Our target is an HPr domain-containing protein from Planctomycetales: METGNQPKATRAVEVKNPQGLHLRPGEAFARTASEFKSTIEVISGDRRVDGKSLLDIATLGASQGTQLEIEAHGPDAEVAVEVLAKIVETTSVDELTKEP

We start from this antibody Fv, with each chain numbered sequentially: VH: QVQLTESGPGLVAPSQSLSITCTVSGFSLTYYDIHWVRQPPGKGLEWLVVITQDGSPYYNSALKSRLSISKDNSKSQVFLKMNSLQTDDTAMYYCARLNLKVYWGQGTTLTVSS VL: DIELTQSPATLSVTPGDSVSLSCRASQSVSLFLHWYQQKSHESPRLLIKYAKTLVSGIPSRFSGSGSGTDFTLSINSVETEDFGMYFCQQDYEVPYTFGGGTKLEIK

Here is the predicted structure of the unmutated complex.
């Protein structure tokens, strides 16, 4: 039942997305987190929320520039934190330029 | 079950435009990005473009001036257009969902020939 | 753009041999490197995602290793069904790119 192999991974990140973790980026984060078997938490200062809950992510209020920690426990924890960190750290060049 | 299906014209002349449609089933375009990838005969894979779930496109810069992508979420369709076709645009064209669970269409062949 | 360089271009082996295929990225892609198999007239088939995660339904003789810039796909005891093309692909940044491929063929 209990596995003896439950890795922990953490990744500190700065929100670099201009929209922060609001609306679309927050939905992308929560949806992506839900694809992993690991439990996912996002920490901002004293606040710790479920990374798989869109509502929890939205209530975190993480704007561009916010320092966060992503914490995962489970068999895919290392991959999970790296994938999720990339969502948080992505700055889209195409948002700064006009579409053709 | 998740499926993606490409449909296109098969044969076009140089300098004309290509229009290819990707029809998806088993998931909503409002939740998943769709990518286009091509493969010339006997050659490797070249990534072309993604349209994100919110409708934002990101193009391969080498082809950006000739490509456009759009979608109709209610019809579960993604539309790829490529202008100014040349013979070296001859390839198999795939649409794909390349997230954590990966699905490829069967591809549609485009031949650009006089 | 991130270039992916695969080597060797061709591996000729006998069933039962073990092989390693190399993929090198021109800059770090972290764990965002994936391995595909492609047989003639078929769509690519994902084998390994995020450098080392075996996709459900893929035989355990396939394994992946590496991070950053240097990646390896290993096949332990090649079977006749394994012959075909193998591609690495990165999704660390747009444009996504593929390696040129390694052909695995029967000796």
């Amino acid at each position: 039942m209990e596995t003896g192999n439950q890795p922990k991974a953490t990744r500190a990140v700065e929100v670099k997305n201009p929209q922060g973790l609001h609306l679309r980026p927050g939905e992308a984060f929560a949806r992506t987190a839900s694809e992993f078997k690991s439990t996912i938490e996002v920490i901002s200062g004293d606040r710790r929320v479920d990374g798989k809950s869109l509502l929890d992510i939205a209530t975190l209020g993480a704007s561009q520039g916010t320092q966060l920690e992503i914490e995962a426990h489970g068999p895919d924890a290392e991959v999970a934190v790296e994938v999720l960190a990339k969502i948080v750290e992505t700055t889209s060049v195409d948002e700064l330029t006009k579409e053709p | 079950q998740v499926q993606l299906t490409e449909s296109g014209p098969g044969l076009v002349a140089p300098s004309q435009s290509l229009s290819i449609t990707c029809t998806v089933s088993g998931f909503s375009l409002t939740y998943y990005d769709i990518h286009w990838v091509r493969q010339p005969p006997g050659k490797g894979l070249e990534w072309l473009v993604v349209i994100t779930q919110d409708g934002s496109p990101y193009y391969n810069s080498a082809l950006k001036s000739r490509l456009s992508i759009s979608k109709d979420n209610s019809k579960s369709q993604v539309f790829l257009k490529m202008n100014s076709l040349q013979t070296d645009d001859t390839a198999m064209y795939y649409c794909a969902r390349l997230n954590l669970k990966v699905y490829w269409g069967q591809g549609t062949t485009l031949t650009v020939s006089s | 753009d991130i270039e992916l360089t695969q080597s060797p271009a061709t591996l000729s082996v006998t069933p039962g041999d073990s092989v390693s295929l190399s993929c090198r990225a021109s800059q770090s892609v972290s764990l965002f490197l994936h391995w595909y198999q492609q047989k003639s007239h078929e769509s690519p088939r994902l084998l390994i995602k995020y450098a080392k995660t075996l996709v459900s339904g893929i035989p355990s003789r396939f394994s992946g290793s590496g991070s950053g810039t240097d990646f390896t796909l290993s096949i332990n005891s090649v079977e006749t069904e394994d012959f075909g093309m193998y591609f690495c692909q990165q999704d660390y940044e747009v444009p996504y790119t593929f390696g040129g491929g390694t052909k695995l063929e029967i000796k």

The structures here are modeled rather than measured, so take every effect on binding as a prediction.

## Candidate 1: H:Y58L and H:Y59F

We begin with H:Y58L and H:Y59F, where H: marks the heavy chain, L: the light, and target residues go unprefixed. In CDR-H2, H:Y58 rests against S92 and hydrogen-bonds to it, while H:Y59 grazes P100. Compared with the parent sequence, our best so far, this binder shows essentially no change in predicted affinity.

The pose shifts: H:L58 lies against T97, K98 and E99, H:F59 has no lasting contact, and H:Y31 loses its backbone hydrogen bond to R31. Gains and losses may cancel, and we keep the parent.

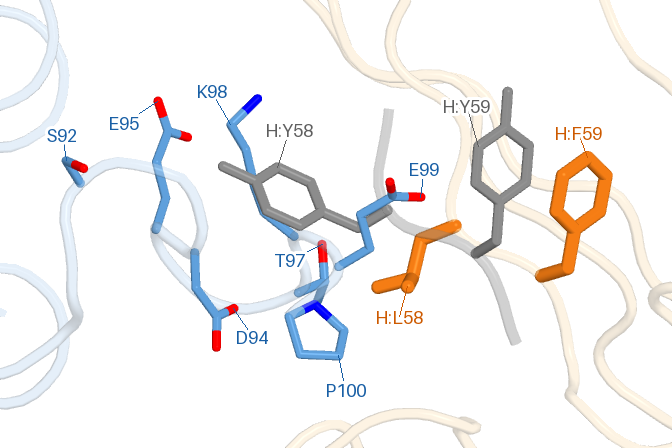
H:Y58L and H:Y59F near S92 and T97 through P100, with old side chains gray, new ones orange and target residues blue. Here and below, any dashes link polar atoms that lie close in one sampled model; a bond that most other predictions lack is treated as absent in the text.

## Candidate 2: H:Q53F and L:K52S

Now take H:Q53F with L:K52S. The CDR-H2 glutamine brushes R24, and the CDR-L2 lysine forms a salt bridge with E78. The prediction for this pair is strongly unfavorable.

No reliable pose emerges. Serine cannot supply the salt bridge, a plausible cost, but we cannot separate the two changes.

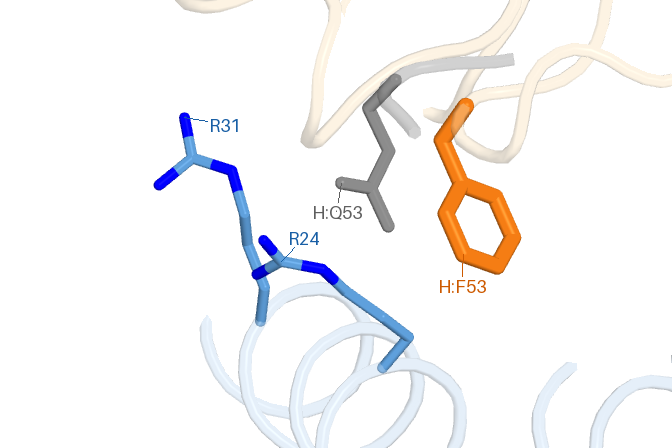
H:Q53F beside R24 and R31.

## Candidate 3: H:Y58F

H:Y58F removes just the hydroxyl from the tyrosine that hydrogen-bonds to S92. Relative to the parent sequence, it makes the modeled interaction neither clearly stronger nor weaker.

The ring now meets V93 and L96, so hydrophobic contact perhaps offsets the lost bond. The parent stays.

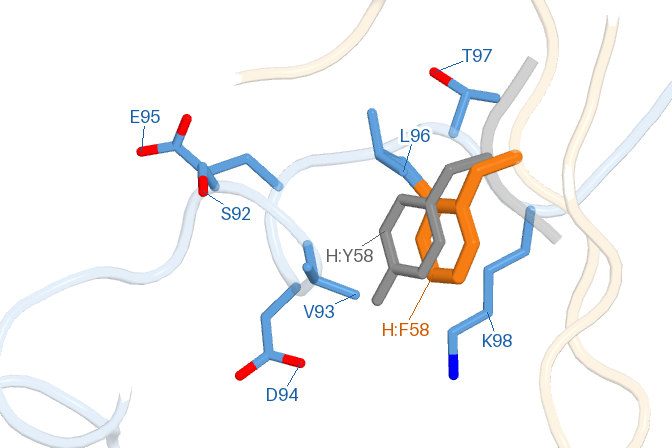
H:Y58F with S92, V93, L96 and their neighbors.

## Candidate 4: L:Y50V

In CDR-L2, L:Y50V replaces a tyrosine lying against the helical residues V79 and V83. Predicted target engagement is greatly reduced relative to the parent sequence.

The binder cannot be placed with confidence. Valine is hydrophobic, but probably too short to cover the surface that the ring does.

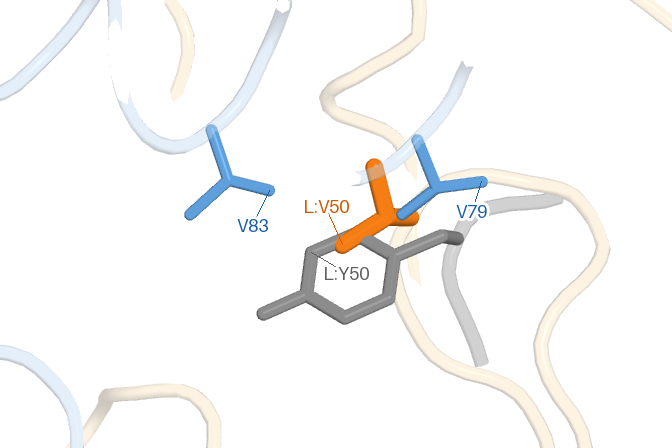
L:Y50V opposite V79 and V83.

## Candidate 5: H:L100I and L:F32L

Next come H:L100I and L:F32L. The CDR-H3 leucine contacts E35 and F36, and the CDR-L1 phenylalanine contacts E82, V83 and K86. In comparison to the parent sequence, this binder shows a large loss of predicted affinity.

We have no dependable pose to inspect. Losing the broad aromatic face may matter, though either change could be responsible.

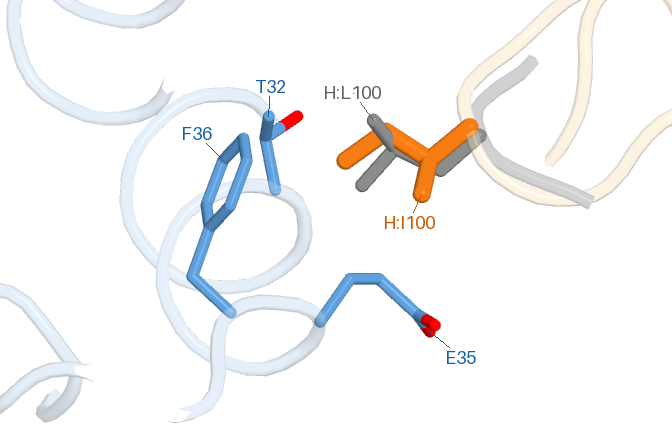
H:L100I laid onto the parent's pose, near T32, E35 and F36.

## Candidate 6: H:Q53E and L:T53L

H:Q53E and L:T53L alter two marginal contacts: the glutamine skims R24, and the CDR-L2 threonine skims V79. The computed effect is favorable, and this becomes our parent sequence.

H:E53 forms a salt bridge with R24, and L:L53 settles against D76 and V79. As the pose moves, L:K52 gains contact with V79, while L:L31 leaves E78 and L:F32 leaves E82. Charge pairing and added packing could both contribute.

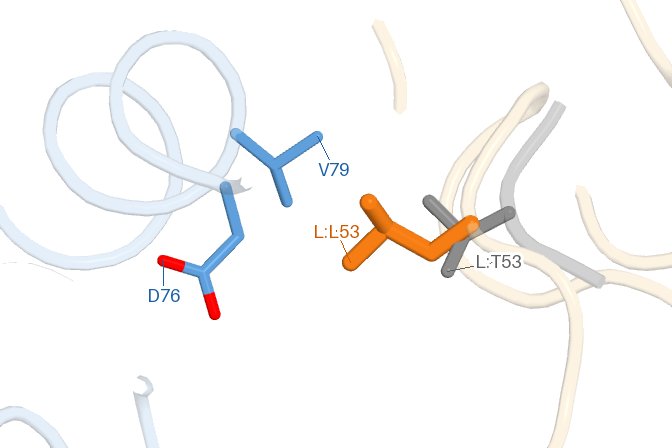
L:T53L beside D76 and V79.

## Candidate 7: H:R97F

H:R97F replaces a CDR-H3 arginine that has no persistent target contact. Relative to the parent sequence, the predicted interaction is about as strong.

Phenylalanine finds no stable partner either, which likely explains the result, although the pose shifts and L:K52 slips off V79. We keep the arginine.

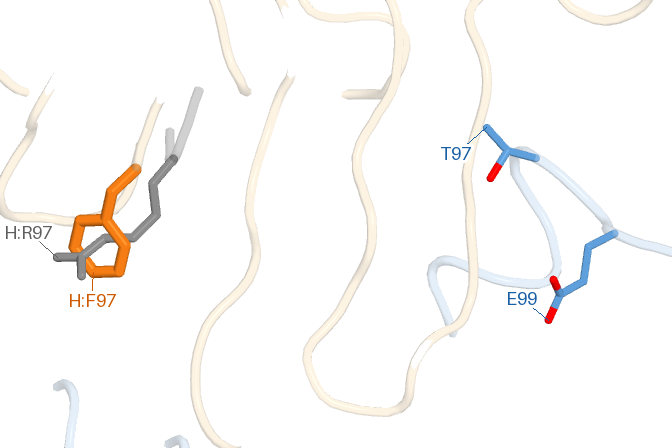
H:R97F with T97 and E99.

## Candidate 8: L:F32D

What about L:F32D? In the current parent, this ring sits against V83 and K86. Modeled target engagement falls sharply.

There is no trustworthy pose. Aspartate might in principle pair with K86, but it removes nonpolar surface and brings negative charge near E82. Together with the earlier leucine candidate, this suggests that the ring matters.

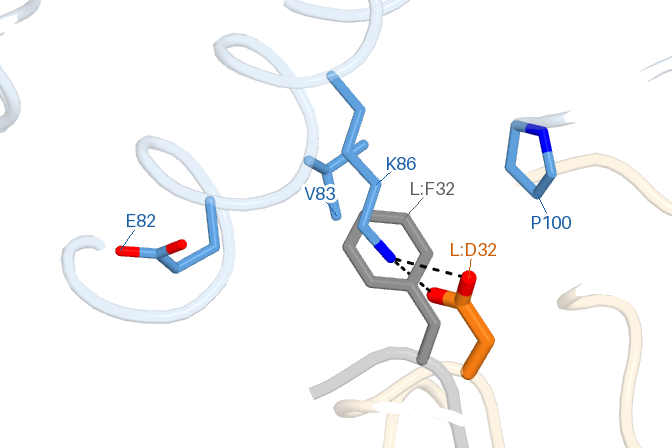
L:F32D among E82, V83, K86 and P100.

## Candidate 9: L:K52H

L:K52H replaces the lysine that pairs with E78 and leans on V79. Compared with the parent sequence, this binder shows a loss of expected affinity.

In a shifted pose, histidine hardly reaches either residue. It is shorter and mostly uncharged at neutral pH, so the missing salt bridge is the likely cost.

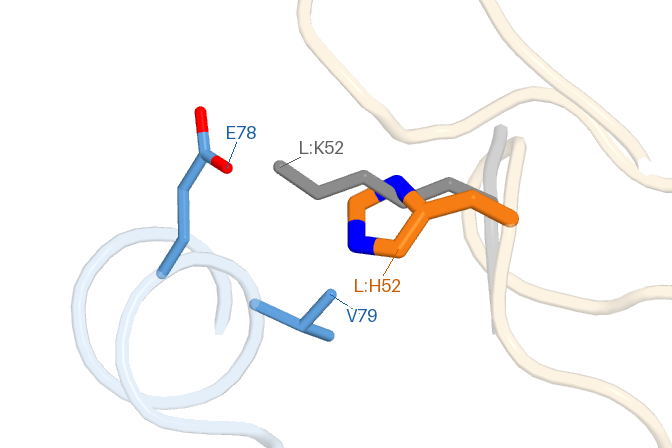
L:K52H near E78 and V79.

## Candidate 10: L:L31N

In CDR-L1, L:L31N puts an amide where leucine rests on V79. The predicted effect on binding is highly unfavorable.

The binder shifts, leaving asparagine only a glancing contact with E82. The two side chains are broadly similar in size, so we can infer a need for hydrophobic character here.

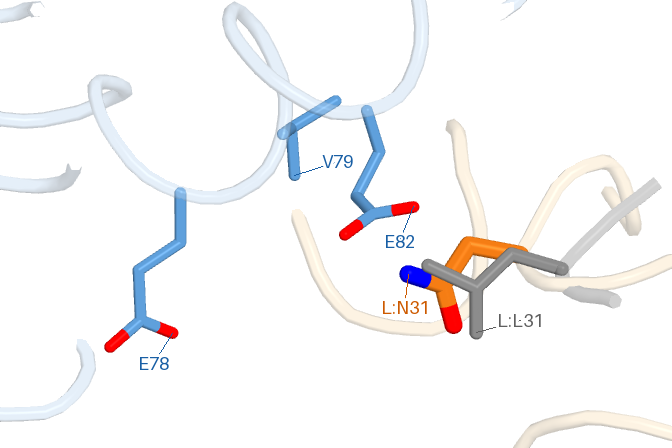
L:L31N with E78, V79 and E82.

## Candidate 11: Changes in CDR-H1 and CDR-H3

Here H:Y31D, H:D33N, H:N99G and H:L100I arrive together. In CDR-H1, H:Y31 lies against R31 and H:D33 brushes V93. In CDR-H3, H:N99 grazes T97 and H:L100 contacts E35 and F36. Relative to the parent sequence, the set makes the predicted interaction stronger, and we carry all four forward.

The pose adjusts, H:I100 adds T32 to the leucine's contacts, and the unchanged H:K101 gains a salt bridge with E35. The other new residues make only faint contact: H:D31 with R31, H:N33 with D94 and L96, and H:G99 with E99. CDR-H3 may be seated better, but no single change can take the credit.

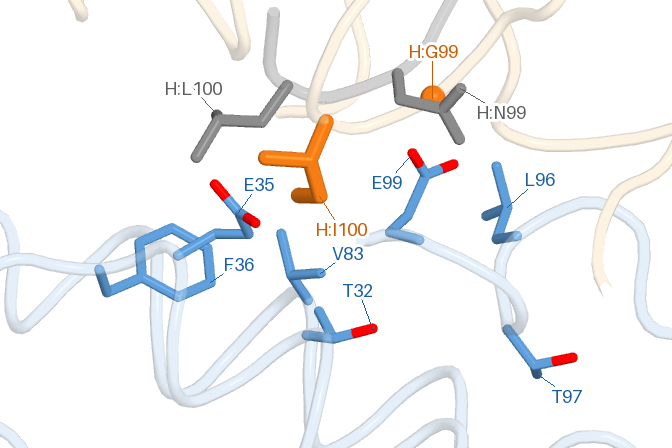
H:L100I and H:N99G with T32, E35, F36, T97 and E99.

## Candidate 12: H:Y58I

H:Y58I replaces a tyrosine that by now only skims S92 and V93. The effect on predicted target engagement is an improvement, giving us a new parent sequence.

Isoleucine nestles against L96. Elsewhere, H:N33 gains packing with E99, H:I100 forms a backbone-to-backbone hydrogen bond with P100, and L:F32 regains E82. Phenylalanine also reaches L96 without a predicted gain, and the leucine candidate is neutral too. Both belong to an earlier parent, so the benefit may depend on the surrounding interface as well as on isoleucine's shape.

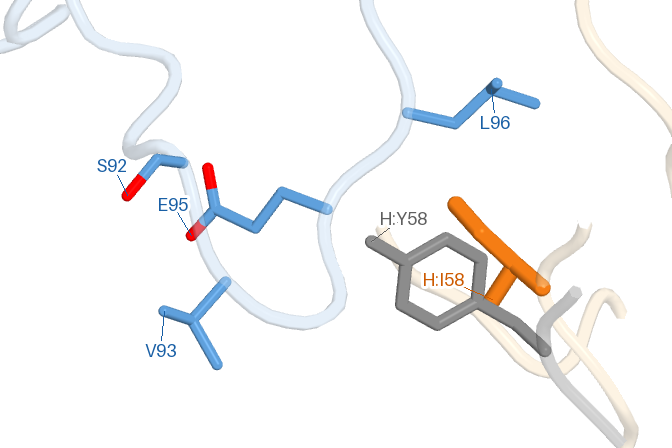
H:Y58I near S92, V93, E95 and L96.

## Candidate 13: Changes across both chains

Now consider H:N33Y, H:K101R, L:K52Y and L:L53Y. H:N33 holds E99 through hydrogen bonds and packing, H:K101 pairs with E35, L:K52 pairs with E78, and L:L53 covers D76 and V79. In comparison to the parent sequence, this binder shows a steep loss of computed affinity.

No convincing pose is found. Arginine keeps its position's charge, but the tyrosines may crowd the interface and disrupt polar pairings. We cannot assign individual blame.

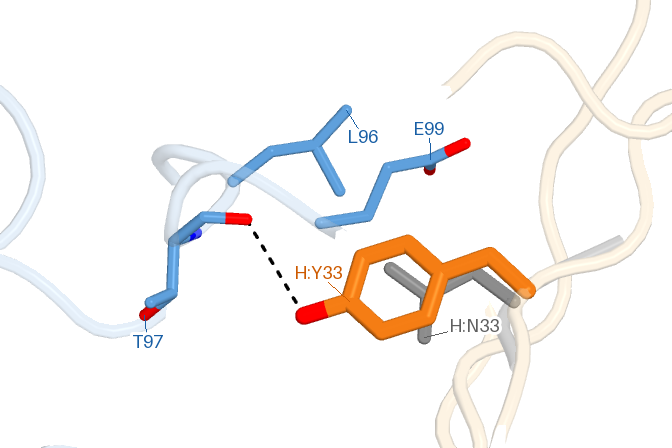
H:N33Y beside L96, T97 and E99.

## Candidate 14: H:D31T

H:D31T replaces an aspartate that has a backbone hydrogen bond to R31. The prediction is unfavorable.

Threonine and its neighbor H:Y32 both lie against R31 in a shifted pose, but the hydrogen bonds from H:Y32 to R31 and from H:N33 to E99 disappear. Aspartate's charge may help position this loop beside the arginine.

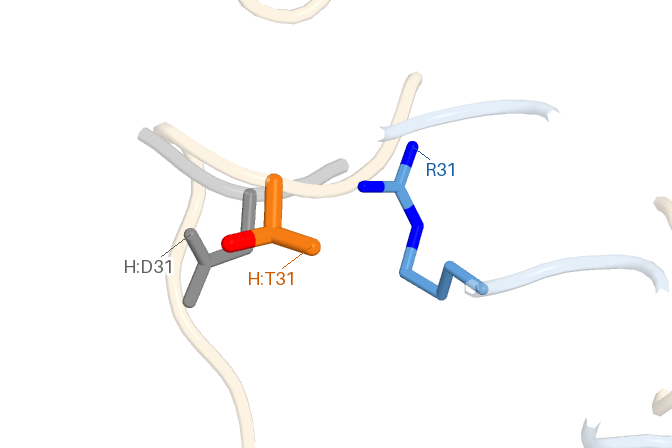
H:D31T next to R31.

## Candidate 15: H:T52Q

In CDR-H2, H:T52Q lengthens a residue that lightly touches L96. Relative to the parent sequence, it makes the modeled interaction much weaker.

Glutamine only grazes K98, the pose moves, and the same H:Y32 and H:N33 hydrogen bonds are lost. The longer side chain probably does not fit without disturbing CDR-H1.

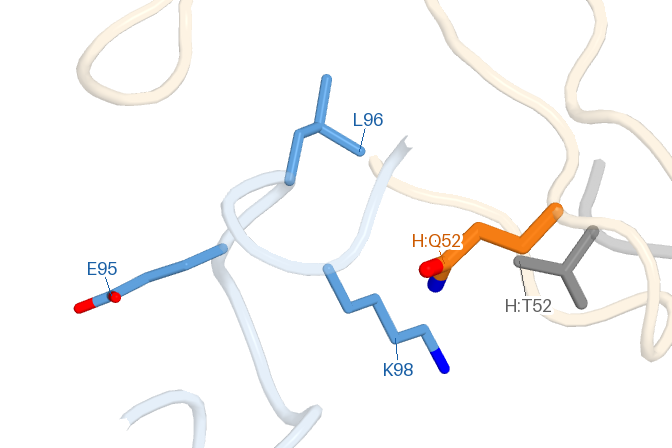
H:T52Q near E95, L96 and K98.

## What this target wants

Our best design is candidate 12, predicted to bind far better than the start. It carries H:Y31D, H:D33N, H:Q53E, H:Y58I, H:N99G, H:L100I and L:T53L.

Here is its sequence: VH: QVQLTESGPGLVAPSQSLSITCTVSGFSLTDYNIHWVRQPPGKGLEWLVVITEDGSPIYNSALKSRLSISKDNSKSQVFLKMNSLQTDDTAMYYCARLGIKVYWGQGTTLTVSS VL: DIELTQSPATLSVTPGDSVSLSCRASQSVSLFLHWYQQKSHESPRLLIKYAKLLVSGIPSRFSGSGSGTDFTLSINSVETEDFGMYFCQQDYEVPYTFGGGTKLEIK

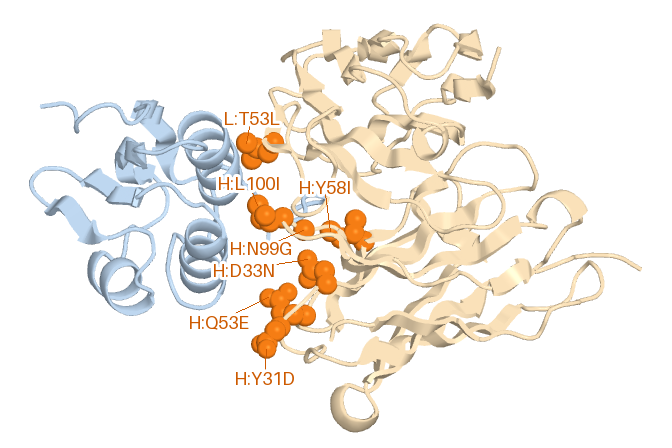
The whole final complex, with the target pale blue, the binder pale orange and side chains that differ from the start as orange spheres.

On the light chain, the predictions favor hydrophobic cover around V79 and V83: leucines at L:31 and L:53, and aromatic rings at L:32 and L:50. Opposite charges meet nearby and across the interface, with L:K52 at E78, H:K101 at E35 and L:D91 at K98. R24 also takes an acidic partner, which in the final model is H:D54 rather than H:E53.

On the heavy chain, they favor branched hydrophobic residues. H:I100 sits against T32, E35 and F36 while its backbone bonds to E99 and P100, and H:I58 joins H:V50, L:V94 and L:Y96 around L96. They also favor a polar CDR-H1, with H:D31 and H:Y32 hydrogen-bonding to R31, and H:N33 to E99.

What should we avoid? The predictions argue against shrinking the light-chain rings, making that hydrophobic patch polar, removing the charge at L:52, or changing H:31 or H:52 in ways that unsettle the hydrogen bonds of CDR-H1.